The target is a 4-oxalocrotonate tautomerase from an unclassified Mesorhizobium. The site is the edge of a beta strand, the largely hydrophobic face of a neighboring helix, and the residues around them. A 73-residue minibinder meets it with its first strand and first helix.

Target sequence: MAFLRLPAAPVALRPPEPPPSGSPERISEPRRGGIRHNSREDIMPFVNIRIVKEVIAADPAGKKADIAKKVTAAIMDATGLSNDDVWVVFEEVNARDWYVGVTDVETLRKG

Starting binder: SVILVMDVPTPKMPEAMTRRLISKLKKQLRKIALELSGDPNARVTVEVEVEEDEDGLSRRFVVTATVPEEEEQ

Predicted structure:
């Protein structure tokens, strides 16, 4: 099971953006006093979602955005993490390429 | 049939937080699967498996949403 364990080292410790004078880059941090999360060494859930492509075919981008929103909210609500702490990555898989045992999902969806 | 599988590897968490996470993920994925099924009467199944890494310091939540094709009723 080669899962995507991509939460690299704590990126918050990277020497990030220079303070861009006059740049609105601070939009993601209008609040001061807010602290990132506790001093844990990187609690960043990395959500990998494989989804049957045909199920979202009518609006792939919109469905993925809605799913990411709901999943991220659930994680934030359960863990107290902030929006920026949660990564959600999608992989669309054709129904005919996804098998349950010896039967592919395209066949299963037809009944 | 399967609609999606979500894999959430994460470092250790307190058990209370783990249970909340599982509960909230199941709730959201059930809504998602129902919407994606296109059938307001679909029976949606959401199952969560919790797997521990070999070192016991990390866990992986594997959440599967399934919609049966022909046994709504």
């Amino acid at each position: 099971m080669a899962f995507l364990r991509l939460p690299a080292a704590p990126v918050a410790l990277r020497p990030p953006e220079p303070p861009p004078s006059g740049s609105p880059e601070r939009i993601s941090e209008p609040r001061r006093g807010g602290i990132r999360h506790n001093s844990r060494e990187d609690i960043m859930p990395f959500v990998n979602i494989r989804i049957v492509k045909e199920v979202i075919a009518a609006d792939p981008a919109g469905k993925k955005a809605d799913i990411a929103k709901k999943v991220t909210a659930a994680i934030m609500d359960a863990t107290g993490l902030s929006n920026d702490d949660v990564w959600v990555v999608f992989e669309e898989v054709n129904a005919r390429d996804w098998y349950v045992g010896v039967t592919d999902v395209e066949t299963l969806r037809k009944g | 049939s399967v609609i999606l599988v979500m894999d959430v590897p994460t470092p250790k968490m307190p058990e209370a937080m783990t249970r909340r996470l599982i509960s909230k993920l199941k709730k959201q994925l059930r809504k998602i699967a129902l919407e994606l099924s296109g059938d307001p009467n679909a029976r949606v199944t959401v199952e969560v498996e919790v797997e521990e890494d070999e070192d016991g310091l990390s866990r992986r939540f594997v959440v599967t949403a399934t919609v049966p094709e022909e046994e709504e009723q």

Structures and outcomes alike are computed, so each verdict rests on a prediction and not on an assay. Every design is compared with the parent sequence, meaning the best one so far. Target residues are labeled as such, and all others belong to the binder.

## Design 1: D7L and V8F

On the first strand, D7 forms a backbone hydrogen bond with target N48, and V8 rests against target V47. Swapping them for leucine and phenylalanine gives a predicted loss. Both contacts survive and F8 also reaches target I75, while S1 leaves target L108. Either the lost charge or the added bulk could be responsible.

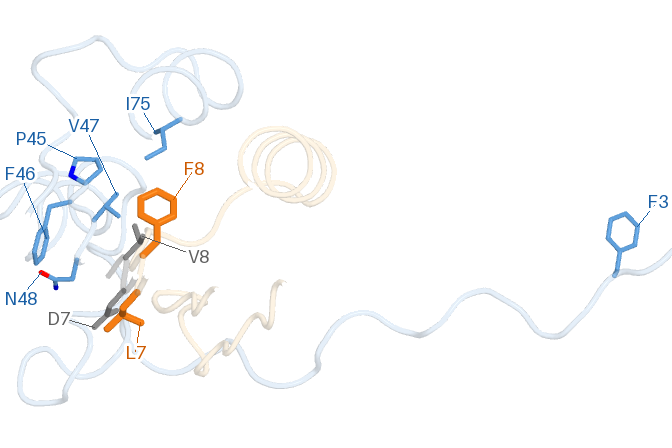
D7L and V8F near target F46, V47, N48 and I75, with old side chains gray, new ones orange and target residues blue. Throughout, dashed lines are the polar contacts of just the one model drawn; some don't hold up in repeat predictions, and the text doesn't count them.

## Design 2: E70N

E70N neutralizes a loop residue that has no stable contact with the target. The prediction hardly moves. N70 makes no lasting contact either, so this charge probably matters little.

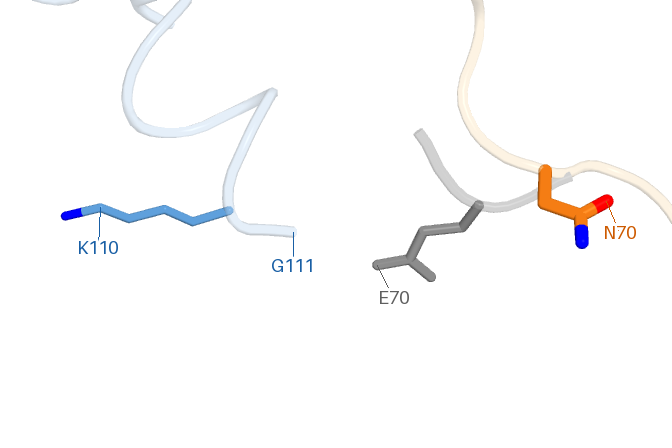
E70N, shown with target K110 and G111.

## Design 3: M6H and K24I

Strand residue M6 nestles among target V47, I49 and V71. Helix residue K24 lies against target A74 and A78 and forms a salt bridge with target D77. With M6H and K24I, the design comes out far behind in the prediction, and the binder cannot be placed reliably. Polar histidine may suit that greasy patch poorly, but isoleucine also removes the bridging charge.

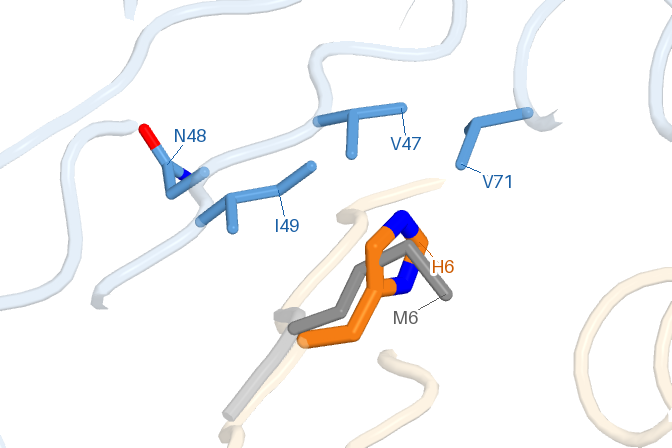
M6H laid onto the parent's pose, among target V47, N48, I49 and V71.

## Design 4: V2L and P11S

V2L alters a strand contact with target W98, and P11S a loop contact with target I43. Predicted binding stays about level. L2 lets go of target W98, while S11 hydrogen bonds to the backbone of target D42. Small gains and losses may cancel.

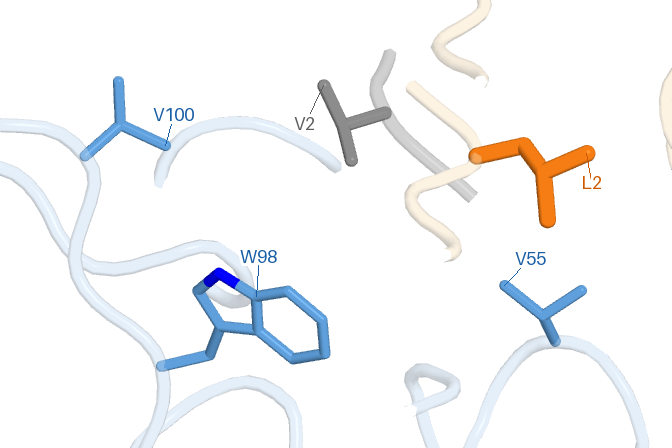
V2L with target V55, W98 and V100.

## Design 5: L4M and L25K

Two leucines change here: L4, which leans on target I51 from the strand, and L25, which grazes target V71, A74 and I75 from the helix. The result is a large predicted loss, with no dependable binding geometry. A lysine facing that nonpolar surface is a plausible cause, though methionine may contribute.

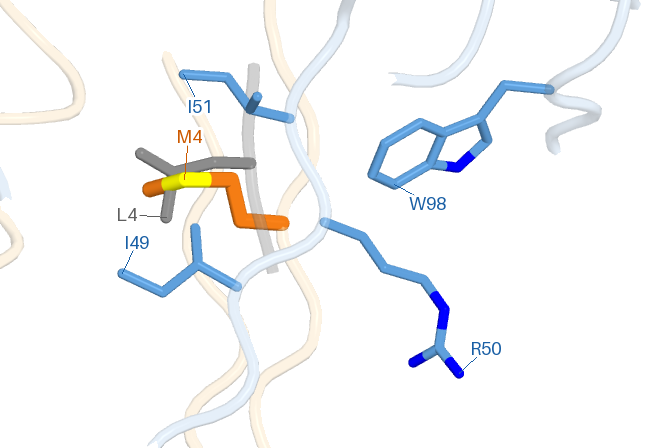
L4M superimposed on the parent's pose, with target I49, R50, I51 and W98.

## Design 6: V2L and L4K

These strand swaps replace the valine touching target W98 and the leucine touching target I51. Together they are predicted to impair binding severely, and the binder's placement becomes uncertain. V2L was tolerated in design 4, so suspicion falls on the charge at position 4.

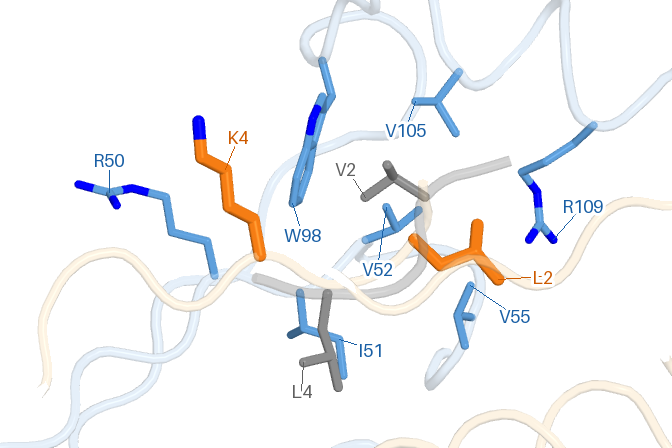
V2L and L4K laid onto the parent's pose, near target I51, V52, V55 and W98.

## Design 7: L4K and R20K

L4K, next to target I51, now comes with R20K, which replaces a helix arginine hydrogen bonded to the backbone of target A78. This pair falls far behind in the prediction and yields no trustworthy complex. Since arginine to lysine is conservative, the cost of burying K4 is the likelier explanation.

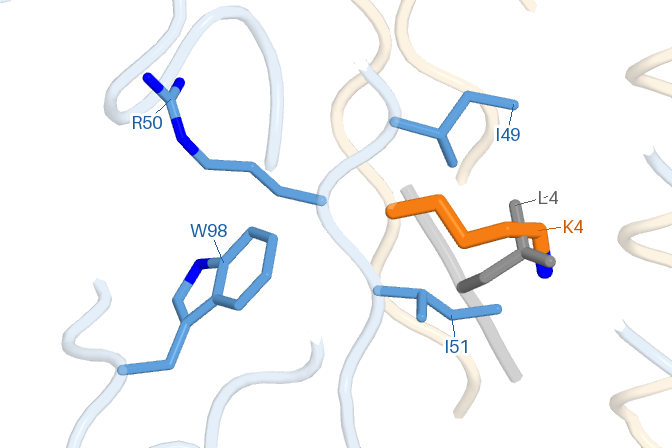
L4K alongside target I49, R50, I51 and W98.

## Design 8: R20I

R20 both touches target A78 and bonds to its backbone. Swapping it for isoleucine leaves predicted binding essentially unchanged. I20 keeps the nonpolar contact without the hydrogen bond, and K24 loses its salt bridge to target D77. Neither polar interaction seems essential.

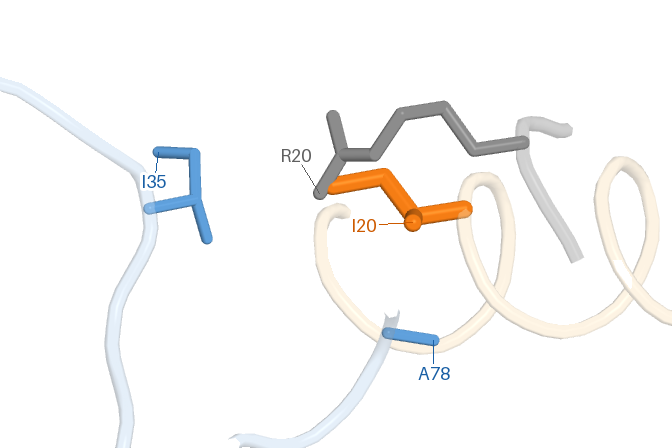
R20I with target I35 and A78.

## Design 9: S1L

S1 begins the first strand and sits against target L108. Leucine here is predicted to impair binding. Despite its size, L1 only brushes target V105, L108 and R109. It may fit poorly, although the contacts do not fully explain the result.

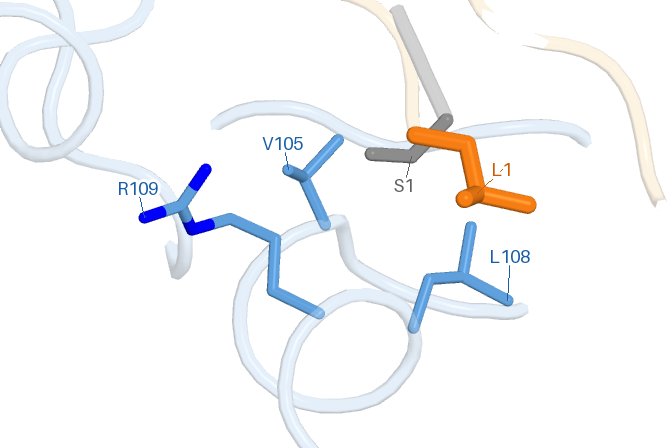
S1L beside target V105, L108 and R109.

## Design 10: D7L and E35R

D7L changes the strand residue paired with target N48. E35R reverses a helix charge that bridges to target K70 while lying near the acidic target D66. The combination comes out behind in the prediction. L7 retains the backbone bond, and R35 bridges to target D66 but now neighbors the positive target K70, trading one repulsion for another. D7L, shared with design 1, is a suspect but is never tested alone.

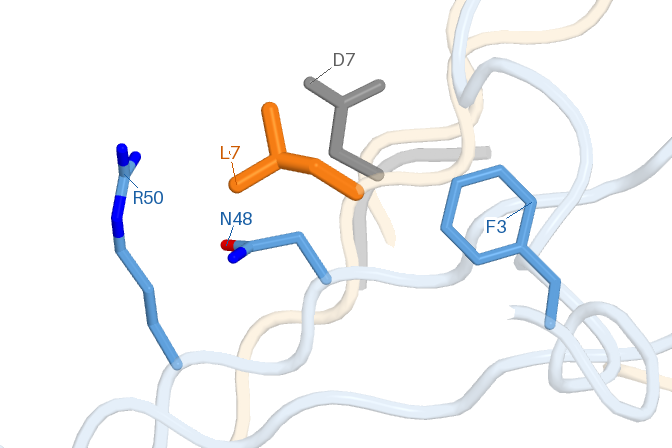
D7L with target F3, N48 and R50.

## Design 11: L25K and I32V

Both swaps lie on the helix, where L25 skims target V71, A74 and I75, and I32 presses against target I67 and K70. Predicted binding drops sharply, and no convincing arrangement emerges. As in design 5, lysine at position 25 looks like the problem, though the smaller valine could add to it.

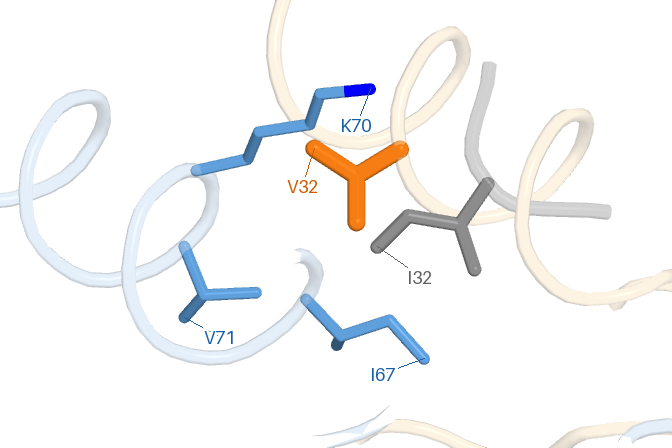
I32V near target I67, K70 and V71.

## Design 12: P9Y

P9, on the first strand, makes only glancing contact with target P45, F46 and N48. Swapping it for tyrosine brings a predicted gain. Y9 lies against target F46 and forms a backbone hydrogen bond with it. Elsewhere, D7 gains a salt bridge to target R50 and S1 loses target L108.

Proline lacks an amide hydrogen and restricts the backbone, so replacing it probably extends the strand pairing, while the aromatic ring adds contact surface. This design becomes the parent sequence.

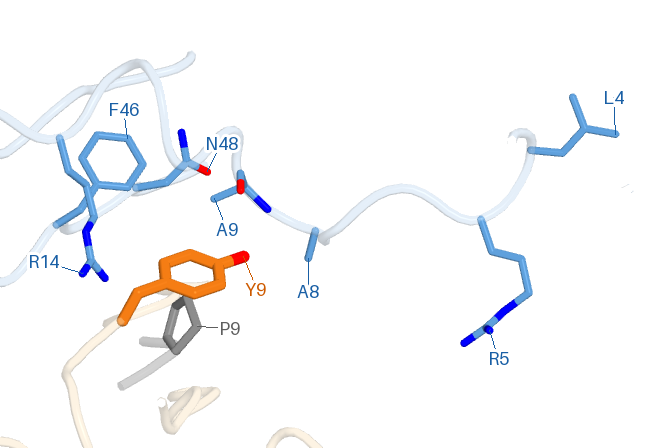
P9Y with target residues including R5, R14, F46 and N48.

## Design 13: V2M

V2M lengthens the strand side chain that touches target W98. The prediction shows neither a gain nor a loss. Like leucine before it, methionine finds no steady partner, which suggests that this contact contributes little. The parent keeps valine.

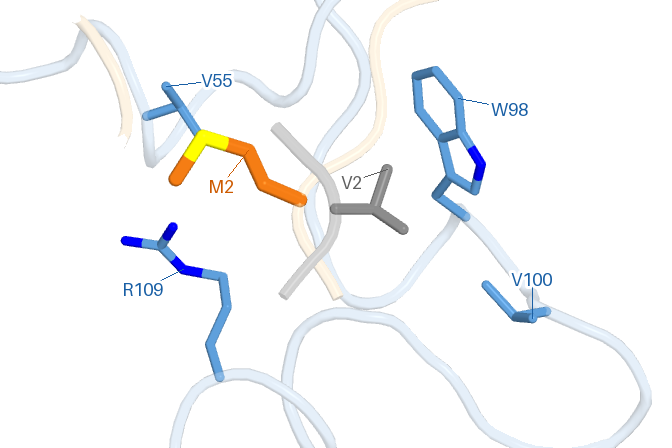
V2M with target V55, W98, V100 and R109.

## Design 14: I3L and T10I

Near one end of the strand, I3 pairs with the backbone of target V52 and touches target V55. At the other, T10 scarcely reaches target P45. I3L and T10I together are predicted to improve binding. L3 preserves the old contacts and I10 settles against target P45, although L36 loses target K63. Better nonpolar packing at position 10 is the likely reason, but the swaps are not separated. Both carry forward.

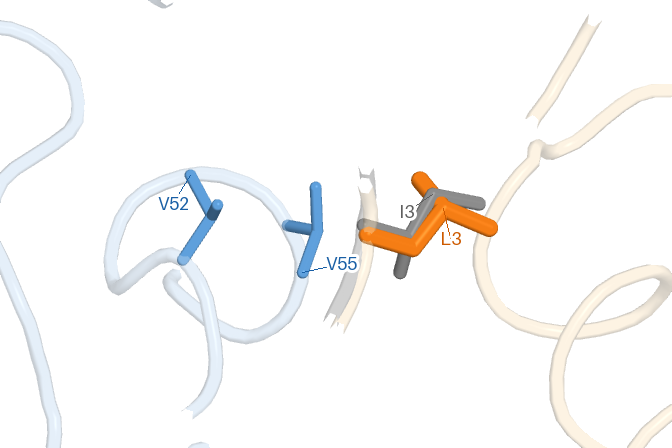
I3L next to target V52 and V55.

## Design 15: K24N and R59I

In the current parent, helix residue K24 touches target A74 and D77, while R59 on the third strand has no regular target partner. With K24N and R59I, the design comes out ahead in the prediction. N24 hydrogen bonds to target D77 and to the backbone of target A74, and I59 stays off the interface. The binder shifts, bringing L4 against target I49 and L25 against target V71 and A74.

The shorter asparagine may let the helix sit closer, though an indirect effect of I59 is possible. Both swaps join the parent sequence.

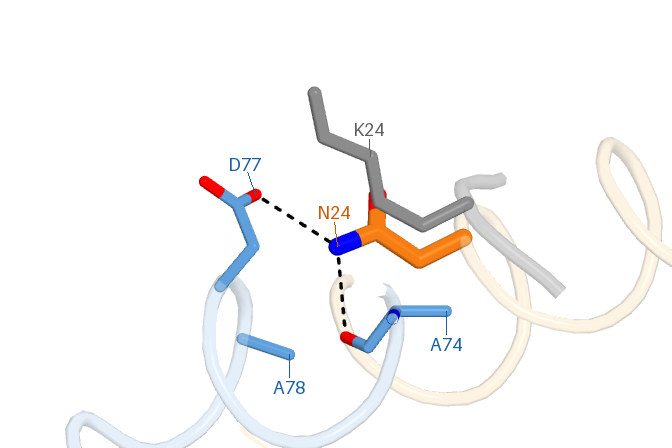
K24N with target A74, D77 and A78.

## Design 16: R60V

R60, on the third strand, holds its positive charge near that of target R50. Valine in its place finishes about even in the prediction. The binder shifts and V60 has no consistent target contact, so the repulsion may have been mild. The parent keeps arginine.

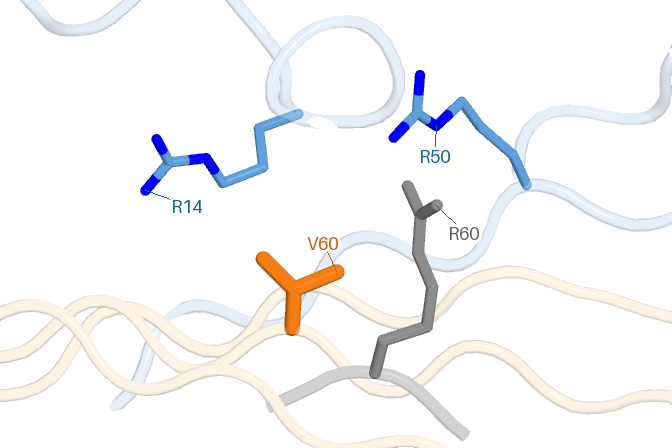
R60V with target R14 and R50.

## Design 17: I10L and L21E

I10L changes the strand residue resting on target P45, and L21E the helix residue covering target I75 and A78. The outcome is a predicted loss. L10 keeps target P45 and adds target I75, but E21 only grazes target A78. As the binder shifts, P11, M13 and M17 gain contacts, while L4 loses target I49, M6 loses target V47, and D7 loses its salt bridge. Glutamate on a hydrophobic face is the probable cause, though I10L may share in it.

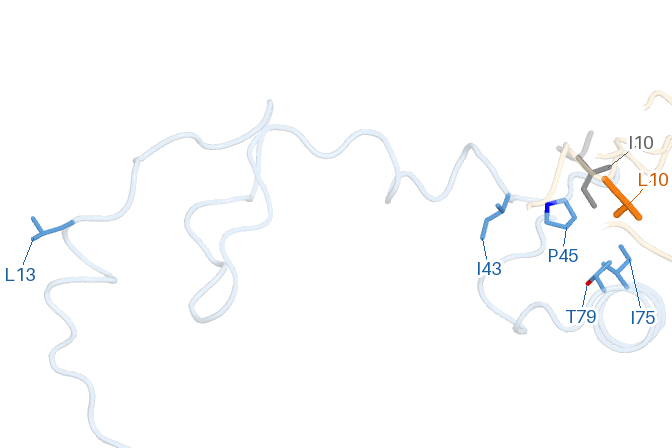
I10L among target L13, I43, P45, I75 and T79.

## The overall best and what the target wants

Design 15 is the best of the series and comes out far ahead of the start in the prediction. It carries I3L, P9Y, T10I, K24N and R59I.

Final binder: SVLLVMDVYIPKMPEAMTRRLISNLKKQLRKIALELSGDPNARVTVEVEVEEDEDGLSIRFVVTATVPEEEEQ

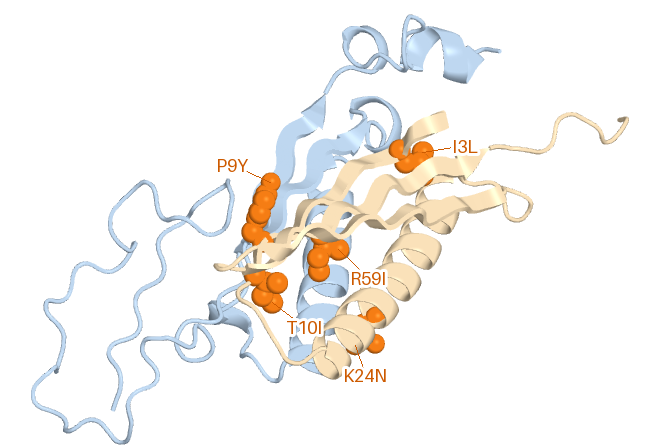
The final complex, with the target pale blue, the binder pale orange and side chains that differ from the start as orange spheres.

The predictions favor a continuous strand pairing, with binder positions 3, 5, 7 and 9 bonding to the backbones of target V52, R50, N48 and F46. Along that strand, they favor nonpolar L4 and M6 against target V47, I49, I51 and V71, tyrosine over proline at position 9, and probably an aliphatic residue at 10 for target P45. Aspartate at 7 seems worth keeping for its bridge to target R50.

On the helix, the favored pattern is hydrophobic L21, L25 and I32 covering the target face from I67 to A78, with a short polar side chain at 24 bonding to target A74 and D77. Positions 2, 20, 60 and 70 each tolerate the single swap tried there.

The main thing to avoid is charge in the hydrophobic seam. Every design with K4, K25 or E21 shows a predicted loss, as does the one with polar H6, although each carries a second swap. The predictions also disfavor leucine at position 1 and both designs with leucine at 7, so extra hydrophobicity seems useful only where the target offers a matching surface.